Reading a Binder Interface on tRNA 2-Thiouridine Synthesizing Protein C

One aspartate stands out on this target. It sits at the edge of an oily patch, right after a strand isoleucine, and offers a negative charge where most of its neighbours offer only grease. What should a binder place against it, and against the patch beside it? The target is tRNA 2-thiouridine synthesizing protein C, from Desulfarculaceae, and the binder is a small three-helix protein. Everything below, structures and outcomes alike, comes from a computer model; the effects are plausible, but none has been tested in the laboratory.

Target sequence: MEGIERVCILVNEPQDSWEGLRSTLGLLVENLWGACFFIDTTIELPAEKSEEEFQENLEMLDDLEGECYTNVKANADRFEFLEYLSLEEMVEKIKTYQIIVPF
Starting binder sequence: DKEFLEIFKPMFKIAKKLYREYVLKDGDPEKYYRAFEEEAQELSEKYPKEQVEEVKKIFSRIFINN

This is the structural model for those sequences.
């Protein structure tokens, strides 16, 4: 498969969680291969967004064959389609991406 | 590799700050690279230089939107 760039978005603050996930979805809609990594952070939603909306966006990301990871077990327990990896495992996956967004 | 991971976290914070300031706000990725080199070099005061350089490579591959 030629010409598809692999881009990942890194999130490390609770308040950046929603926009980080939405940005990842934006990459996938633009025919880029995208992933979102929630690193050492909890997930905080804007006042106008619900847990259900965040979960729906994770399902959409999965439907588009994007990837989503966290090294915080509570995040992975809280949401489906958000996979737990240790920090070491996440860094090894991050190294496989050609482009990084320190969101 | 515990030192690599210990360097990764502060390096991410540096990269995020500079990315927002110089890439997203100013649209000047060359300023990002120069500032990143300077600030990331400060981590070599606490951590082995070789490990700092390895982590720096990750955050040198930033997204540039034209």
């Amino acid at each position: 498969m030629e010409g598809i760039e692999r881009v990942c978005i890194l999130v490390n603050e609770p308040q950046d969680s929603w926009e980080g996930l939405r940005s990842t979805l934006g990459l996938l809609v633009e025919n880029l291969w995208g992933a979102c990594f929630f690193i050492d952070t909890t997930i905080e939603l804007p006042a106008e967004k619900s847990e259900e909306e965040f979960q729906e966006n994770l399902e959409m990301l999965d439907d588009l064959e994007g990837e989503c990871y966290t090294n915080v077990k509570a995040n992975a327990d809280r949401f489906e389609f958000l996979e737990y990896l240790s920090l070491e495992e996440m860094v090894e996956k991050i190294k496989t991406y050609q482009i990084i967004v320190p969101f | 590799d515990k030192e690599f991971l210990e360097i990764f976290k502060p390096m991410f914070k540096i990269a995020k700050k500079l990315y927002r300031e110089y890439v997203l706000k100013d649209g000047d990725p060359e300023k990002y690279y120069r500032a990143f080199e300077e600030e990331a070099q400060e981590l070599s005061e606490k951590y082995p230089k070789e490990q700092v350089e390895e982590v720096k490579k990750i955050f040198s591959r930033i997204f540039i939107n034209n």

That aspartate is the target's Asp40, next to Ile39. Nearby, a target helix presents Leu87, Val91 and Lys95, a strand runs from Ile99 to Pro102 and ends at Phe103, and Glu13 and Asp16 form a second acidic spot. In the starting model, the binder's helix 1 lies across much of this surface. Its Phe8 meets Ile39 and Val91, Lys9 pairs with Asp40, Lys16 and Arg20 pair with Asp16, and Tyr19 rests on Val101 and Pro102. A loop after helix 3, from Arg61 to Phe63, runs beside the strand. Each mutant below is compared with the current lead, which at first is this starting design.

1. Q: Tell me plainly whether Phe8 to Val with Lys9 to Trp, both on the binder's helix 1, helps or harms the binder's binding.
A: It harms it, and the predicted loss is large, so the starting design remains the current lead. Phe8 spans the target's Ile39 and Val91, while Val8 reaches only Val91. Lys9 forms a salt bridge with Asp40; Trp9 keeps a hydrogen bond there and touches Ile39, but carries no charge. A likely reason is that neutral Trp answers the acid less well than Lys, though the pair cannot be separated.

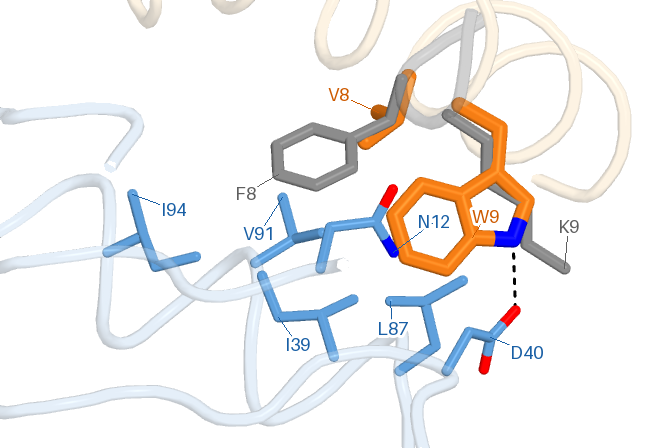
Phe8 to Val and Lys9 to Trp, with the old side chains in gray, the new ones in orange and the target's Ile39, Asp40, Leu87 and Val91 among the residues in blue. These views use one predicted model apiece and draw its polar contacts as dashes; some don't hold up in repeat predictions, and the text doesn't count them.

2. Q: What happens to binding if we go with Lys13 to Arg, on helix 1, and Phe63 to Ala, in the loop near the binder's end?
A: Nothing much; predicted binding is roughly unchanged, and the current lead stays. Residue 13 grazes the target's Asn12 before and after. Phe63 lies against Ile99 and Val101, and Ala63 gives that up, yet the backbone of residue 63 keeps its hydrogen bond with the backbone of Ile100. Perhaps that backbone link matters more here than the ring.

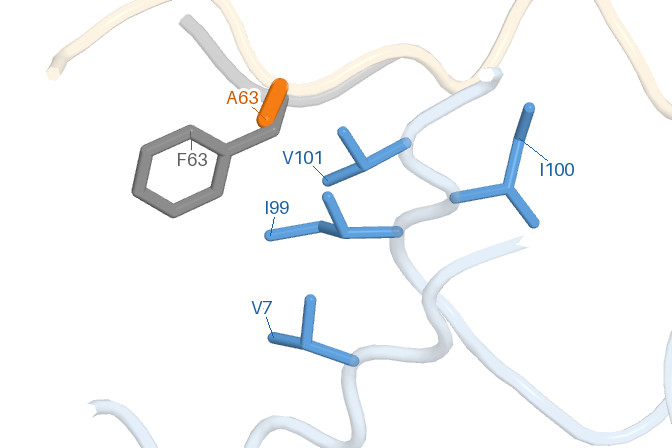
Phe63 to Ala, shown with the target's Ile99, Ile100 and Val101.

3. Q: Would swapping the current lead for the mutant with Lys16 to Glu and Tyr19 to Phe, both on helix 1, improve our design against the target?
A: No, it is a severe setback by prediction, and the current lead stays. Lys16 bonds to the target's Asn12 and forms a salt bridge with Asp16. Glu16 still touches Pro102 and Phe103, but now brings a negative charge close to Glu13 and Asp16, where repulsion is the likely trouble. Phe19 keeps Tyr19's contacts with Val101 and Pro102, so its share in the loss is unclear.

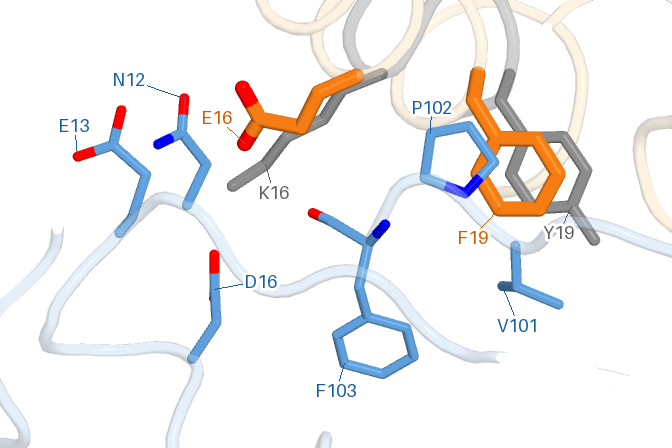
Lys16 to Glu and Tyr19 to Phe, shown with the target's Asn12, Glu13, Asp16, Val101 and Pro102.

4. Q: Tell me plainly whether Phe8 to Tyr, on helix 1, with Ile62 to Leu, in the end loop, helps or harms the binder's binding.
A: It harms it badly, according to the model, and the current lead is kept. Tyr8 still meets the target's Ile39 but loses Val91. Leu62 stays on Pro102, as Ile62 did, while neighbouring Arg61 drops its hydrogen bond to the backbone of Ile94. One possible reason is that Tyr's added hydroxyl is a poor fit for so oily a pocket, but the two replacements arrive together.

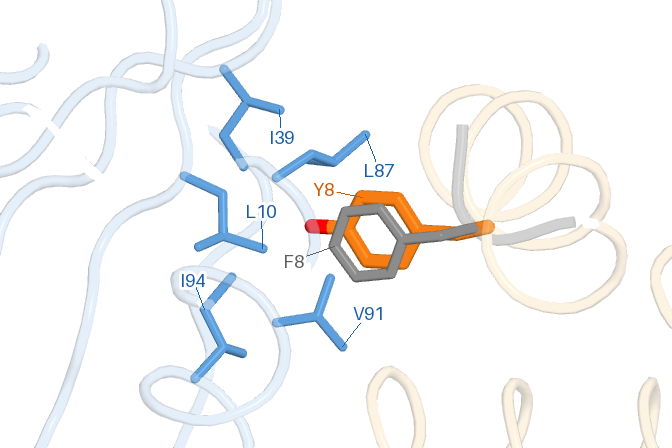
Phe8 to Tyr, shown with the target's Leu10, Ile39, Leu87 and Val91.

5. Q: What happens to binding if we go with Lys9 to Arg, on helix 1, and Phe63 to Arg, in the end loop?
A: It improves in the prediction, and this mutant becomes the current lead. Arg9 keeps the salt bridge with the target's Asp40 and also reaches Leu87. Arg63 keeps Phe63's contacts with Ile99 and Val101 and the backbone pairing with Ile100. Phe4 and Leu5 each lose a contact on the target helix, so the gain is not free. Keeping a positive charge at Asp40 probably helps, but nothing here says which replacement does more.

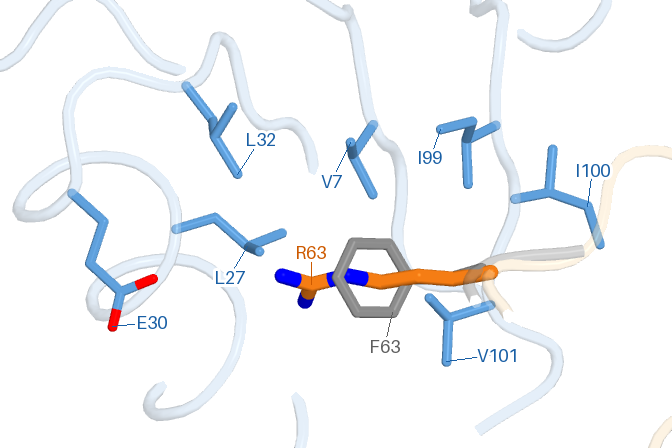
Phe63 to Arg, shown with the target's Leu27, Glu30, Ile99, Ile100 and Val101.

6. Q: Would swapping the current lead for the mutant with Ala15 to Asp, on helix 1, and Arg63 to Phe, in the end loop, improve our design against the target?
A: No, the model predicts a large setback, and the lead with Arg9 and Arg63 stays. Ala15 sits snugly on the target's Pro102; Asp15 hardly meets it. Phe63, the starting residue restored, now touches Ile99 but not Val101, and Tyr19 loses Val101 as well. A charged Asp facing oily Pro102 is a reasonable suspect, though the mutant does not isolate it.

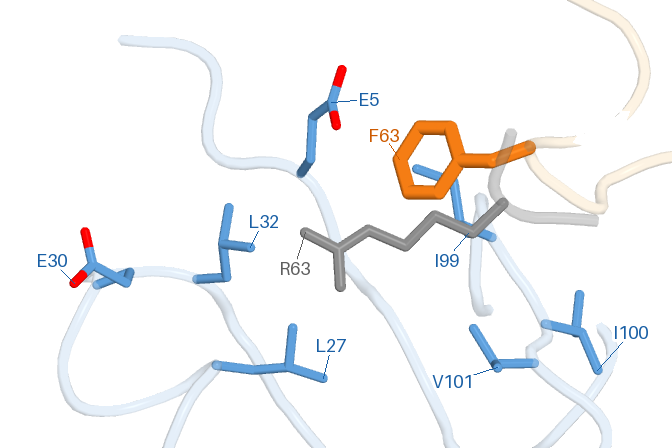
Arg63 to Phe, shown with the target's Leu27, Glu30, Ile99, Ile100 and Val101.

7. Q: Tell me plainly whether Tyr19 to Phe, on helix 1, with Ile62 to Leu, in the end loop, helps or harms the binder's binding.
A: It harms it, with a large predicted drop, so the current lead stays. The direct contacts look healthy: Phe19 keeps the target's Val101 and Pro102, and Leu62 touches both where Ile62 touched only Pro102. Around them, Phe59 loses Ile100 and residue 63 loses its backbone pairing with Ile100. The contacts alone do not explain so large a fall.

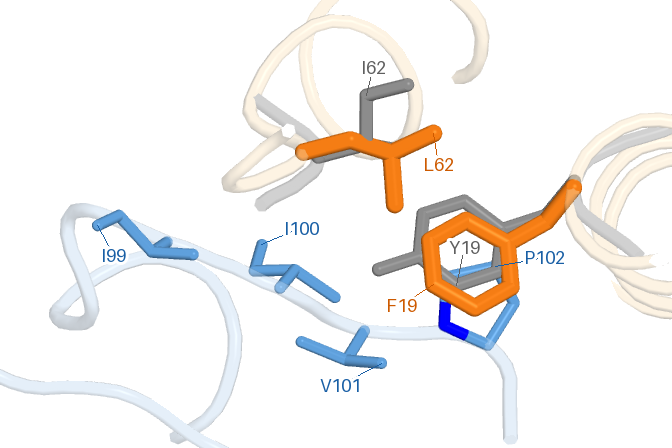
Ile62 to Leu and Tyr19 to Phe, shown with the target's Ile99, Ile100, Val101 and Pro102.

8. Q: What happens to binding if we go with Tyr19 to Arg, on helix 1, and Ile62 to Val, in the end loop?
A: Binding is predicted to get weaker, and the current lead is unchanged. Tyr19 covers the target's Val101 and Pro102, whereas Arg19 covers only Pro102. Val62 stays on Pro102 much as Ile62 did. Arg61 trades its hydrogen bond to the backbone of Ile94 for one to that of Lys95. A charged chain is probably less at home than an aromatic ring against Val101, but Val62 may contribute.

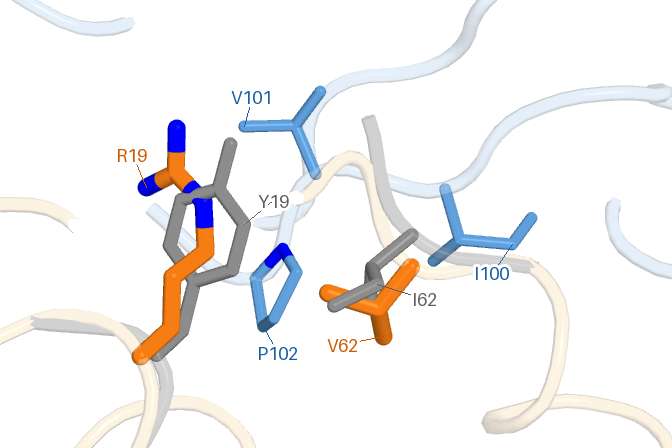
Tyr19 to Arg and Ile62 to Val, shown with the target's Ile100, Val101 and Pro102.

9. Q: Would swapping the current lead for the mutant with Pro10 to Ile and Phe12 to Leu, both on helix 1, improve our design against the target?
A: Yes, an improvement by prediction, and this mutant becomes the current lead. Residue 10 has no steady contact with the target before or after. Leu12 gives up Phe12's touches on Val11 and Pro102 but keeps Leu10, Asn12 and Ile39. Elsewhere, the binder's Glu54 gains a salt bridge with the target's Lys95. Ile generally suits the middle of a helix better than Pro, which may be part of the gain; the replacements are not tested apart.

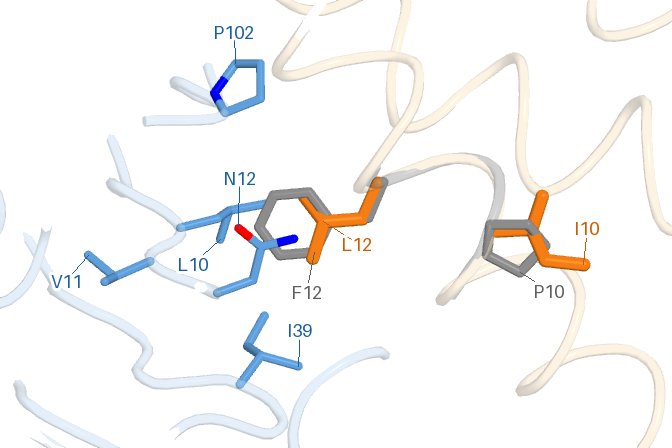
Phe12 to Leu and Pro10 to Ile, shown with the target's Leu10, Asn12, Ile39 and Pro102.

10. Q: Tell me plainly whether Leu5 to Ile with Tyr19 to Trp, both on helix 1, helps or harms the binder's binding.
A: Neither, really; the model predicts about the same binding, and the current lead stays. Ile5 holds the same ground as Leu5, against the target's Leu87 and Glu88. Trp19 holds Val101 and Pro102, as Tyr19 does. Both replacements keep the oily or aromatic character of the original, which likely explains the calm result.

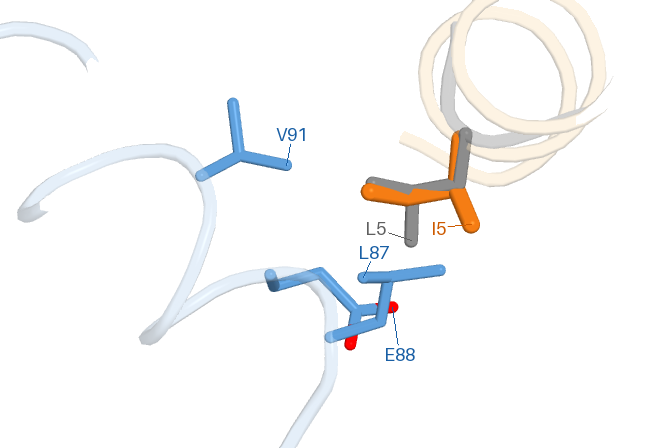
Leu5 to Ile, shown with the target's Leu87, Glu88 and Val91.

11. Q: What happens to binding if we go with Phe8 to Glu and Tyr19 to Lys, both on helix 1?
A: Binding is predicted to get much weaker, and the current lead stays. In the lead, Phe8 nestles among the target's Ile39, Leu87 and Val91, and Tyr19 covers Val101 and Pro102. With both replaced, the model can no longer place the binder dependably, so there are no new contacts worth reading. Putting charges where two aromatic rings met oily residues is the likely cause, without saying which costs more.

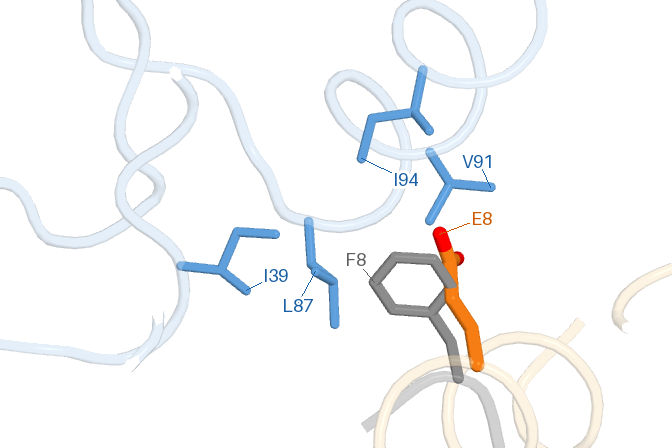
Phe8 to Glu, shown with the target's Ile39, Leu87, Val91 and Ile94.

12. Q: Would swapping the current lead for the mutant with Glu42 to Lys, on helix 2, and Asn66 to Gln, at the binder's last position, improve our design against the target?
A: No, it is a lateral change in the prediction, and the current lead stays. Neither residue has a steady contact with the target, before or after. Even reversing the charge at 42 matters little, presumably because the site is out of reach.

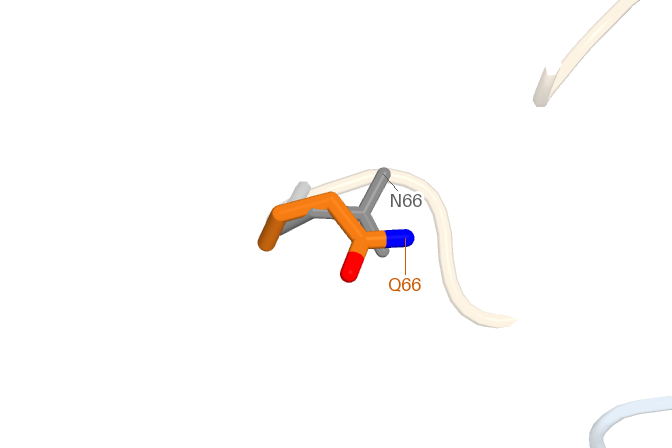
Asn66 to Gln, with no target residue close enough to be drawn.

13. Q: Tell me plainly whether Lys16 to Trp, on helix 1, with Ile62 to Asp, in the end loop, helps or harms the binder's binding.
A: It harms it, by a large predicted margin, and the current lead stays. Lys16 forms salt bridges with the target's Glu13 and Asp16. Trp16 finds plenty to touch, including Asn12 and Phe103, and hydrogen-bonds to Asp16, but has no charge to offer. Asp62 loses Ile62's place on Pro102, and the bridge from Glu54 to Lys95 goes too. Loss of the positive charge probably hurts, yet Asp62 could be equally to blame.

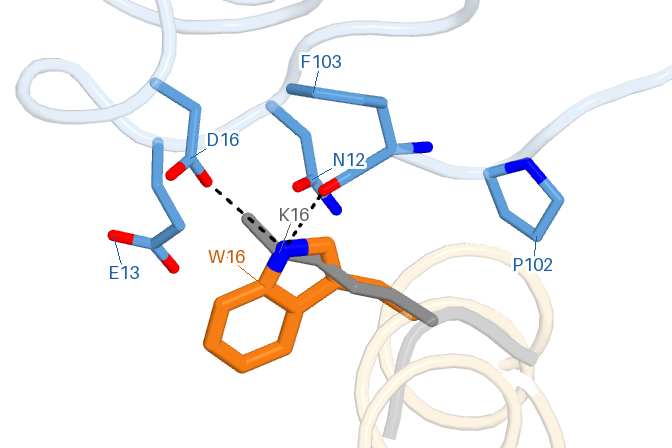
Lys16 to Trp, shown with the target's Asn12, Glu13, Asp16, Pro102 and Phe103.

14. Q: What happens to binding if we go with Glu37 to Lys, on helix 2, and Val55 to Ile, on helix 3?
A: Nothing really; it is predicted to stay roughly the same, and so does the current lead. Neither position steadily touches the target in either version. Arg61 picks up a hydrogen bond to the backbone of the target's Lys95, but this brings no visible benefit.

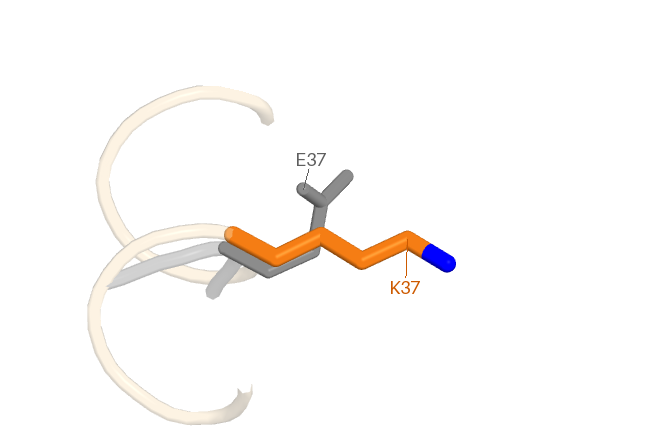
Glu37 to Lys, with no target residue close enough to be drawn.

15. Q: Would swapping the current lead for the mutant with Phe4 to His, near the start of helix 1, and Phe59 to Leu, at the end of helix 3, improve our design against the target?
A: No, the model calls it a lateral change, and the current lead stays. Phe4 rests on the target's Val91, and His4 lets go. Phe59 rests on Ile100, while Leu59 only brushes it and Leu10. Contacts shrink at both places with little predicted cost, so these look like edge positions rather than anchors.

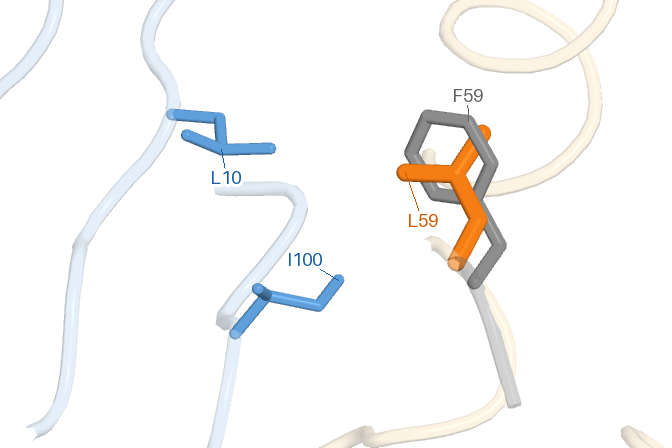
Phe59 to Leu, shown with the target's Leu10 and Ile100.

16. Q: Tell me plainly whether Asp1 to Asn, at the binder's first position, with the binder's own Glu30 to Leu, on helix 2, helps or harms the binder's binding.
A: Neither, really; predicted binding is about the same, and the current lead stays. Residue 1 comes only marginally near the target's Glu88 in both versions, and binder residue 30 has no steady contact at all. Removing two negative charges so far from the main contacts appears to change little.

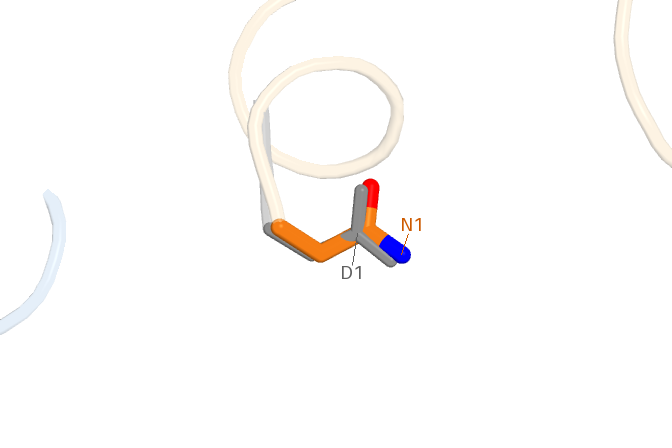
Asp1 to Asn, with no target residue close enough to be drawn.

17. Q: What happens to binding if we go with Phe4 to Tyr and Val23 to Ile, both on helix 1?
A: Nothing really; the prediction is roughly unchanged, and the current lead stays. Tyr4 keeps Phe4's contact with the target's Val91, and residue 23 touches nothing steadily in either form. The salt bridge from Glu54 to Lys95 disappears while Arg61 gains a hydrogen bond to the backbone of Lys95. Tyr4 is still aromatic, which probably preserves what little this position does.

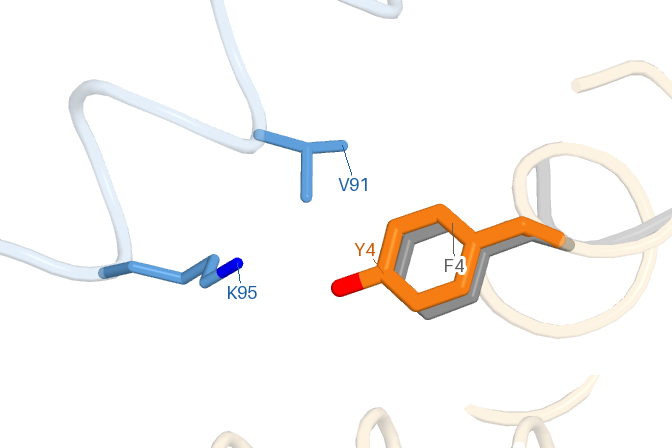
Phe4 to Tyr, shown with the target's Val91 and Lys95.

18. Q: Would swapping the current lead for the mutant with Arg20 to Lys, on helix 1, and Arg61 to Glu, in the end loop, improve our design against the target?
A: No, a setback is predicted, and the current lead stays. Arg20 forms a salt bridge with the target's Asp16 and a hydrogen bond to the backbone of Phe103; Lys20 holds neither. Arg61 hydrogen-bonds to the backbone of Ile94, Tyr97 and Gln98, and Glu61 keeps only its own backbone pairing with Ile100. The lost polar contacts offer a fair explanation, shared between the two sites.

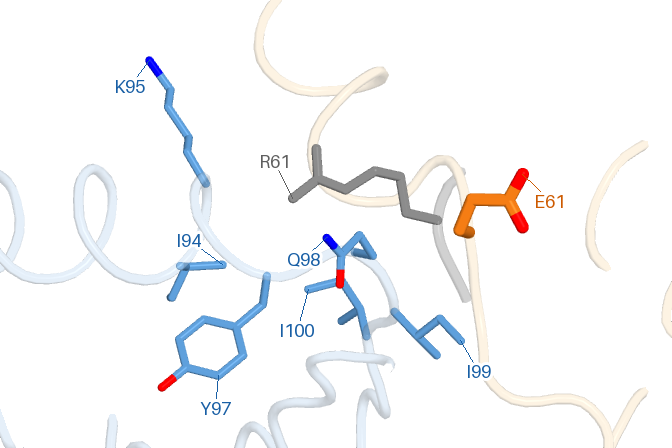
Arg61 to Glu, shown with the target's Ile94, Tyr97, Gln98 and Ile100.

19. Q: Tell me plainly whether Leu5 to Ile with Tyr19 to Glu, both on helix 1, helps or harms the binder's binding.
A: It harms it, with a large predicted loss, and the current lead stays. Ile5 again keeps the target's Leu87 and Glu88. Glu19 scarcely meets Pro102 and loses Val101, and residue 63 loses its backbone pairing with Ile100. The same Ile5 beside Trp19 left binding about level, so the difference points to Glu19, probably because a charge suits this oily spot poorly.

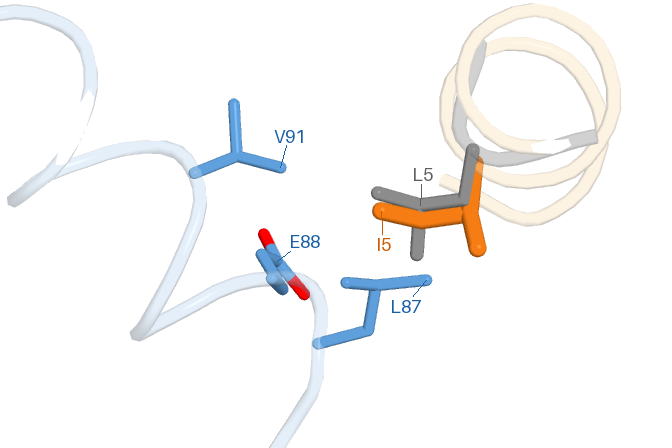
Leu5 to Ile, shown with the target's Leu87, Glu88 and Val91.

The overall best is therefore the mutant from paragraph 9, which carries Arg9, Ile10, Leu12 and Arg63. It is predicted to be far better than the starting design.

Final binder sequence: DKEFLEIFRIMLKIAKKLYREYVLKDGDPEKYYRAFEEEAQELSEKYPKEQVEEVKKIFSRIRINN

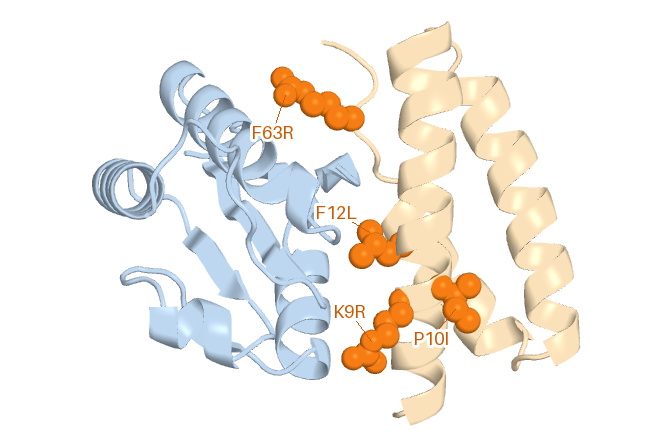
The whole final complex, with the target in pale blue, the binder in pale orange and the side chains that differ from the start as orange spheres.

What does this target want from a binder? The predictions favor a helix with an oily face and positive charges at its acidic spots. Position 8 appears to want Phe, against Ile39, Leu87 and Val91: Val, Tyr and Glu all sit in much weaker mutants, though always with a partner. Position 9 favors a positive chain for Asp40, with Arg in the best design. Leu serves well at 12, and small Ala at 15 fits against Pro102.

Position 16 favors Lys, facing Glu13 and Asp16; both Glu and Trp accompany large losses. Position 19 favors Tyr or Trp over Val101 and Pro102. Charged replacements there do worse, and Phe does too in the company it kept, for reasons the contacts leave open. Arg at 20 and 61 seems worth keeping for its polar contacts, and Ile at 62 for Pro102, although no replacement at these three sites is tested alone. Position 63 is looser: Ala is tolerated and Arg is part of an improvement.

What is best avoided is acid along this face, at 8, 15, 16, 19, 61 or 62, with the clearest evidence at 19. Positions 4, 5 and 59 tolerate the changes tried, and sites away from the target, such as 37 and 42, offer little to gain or lose.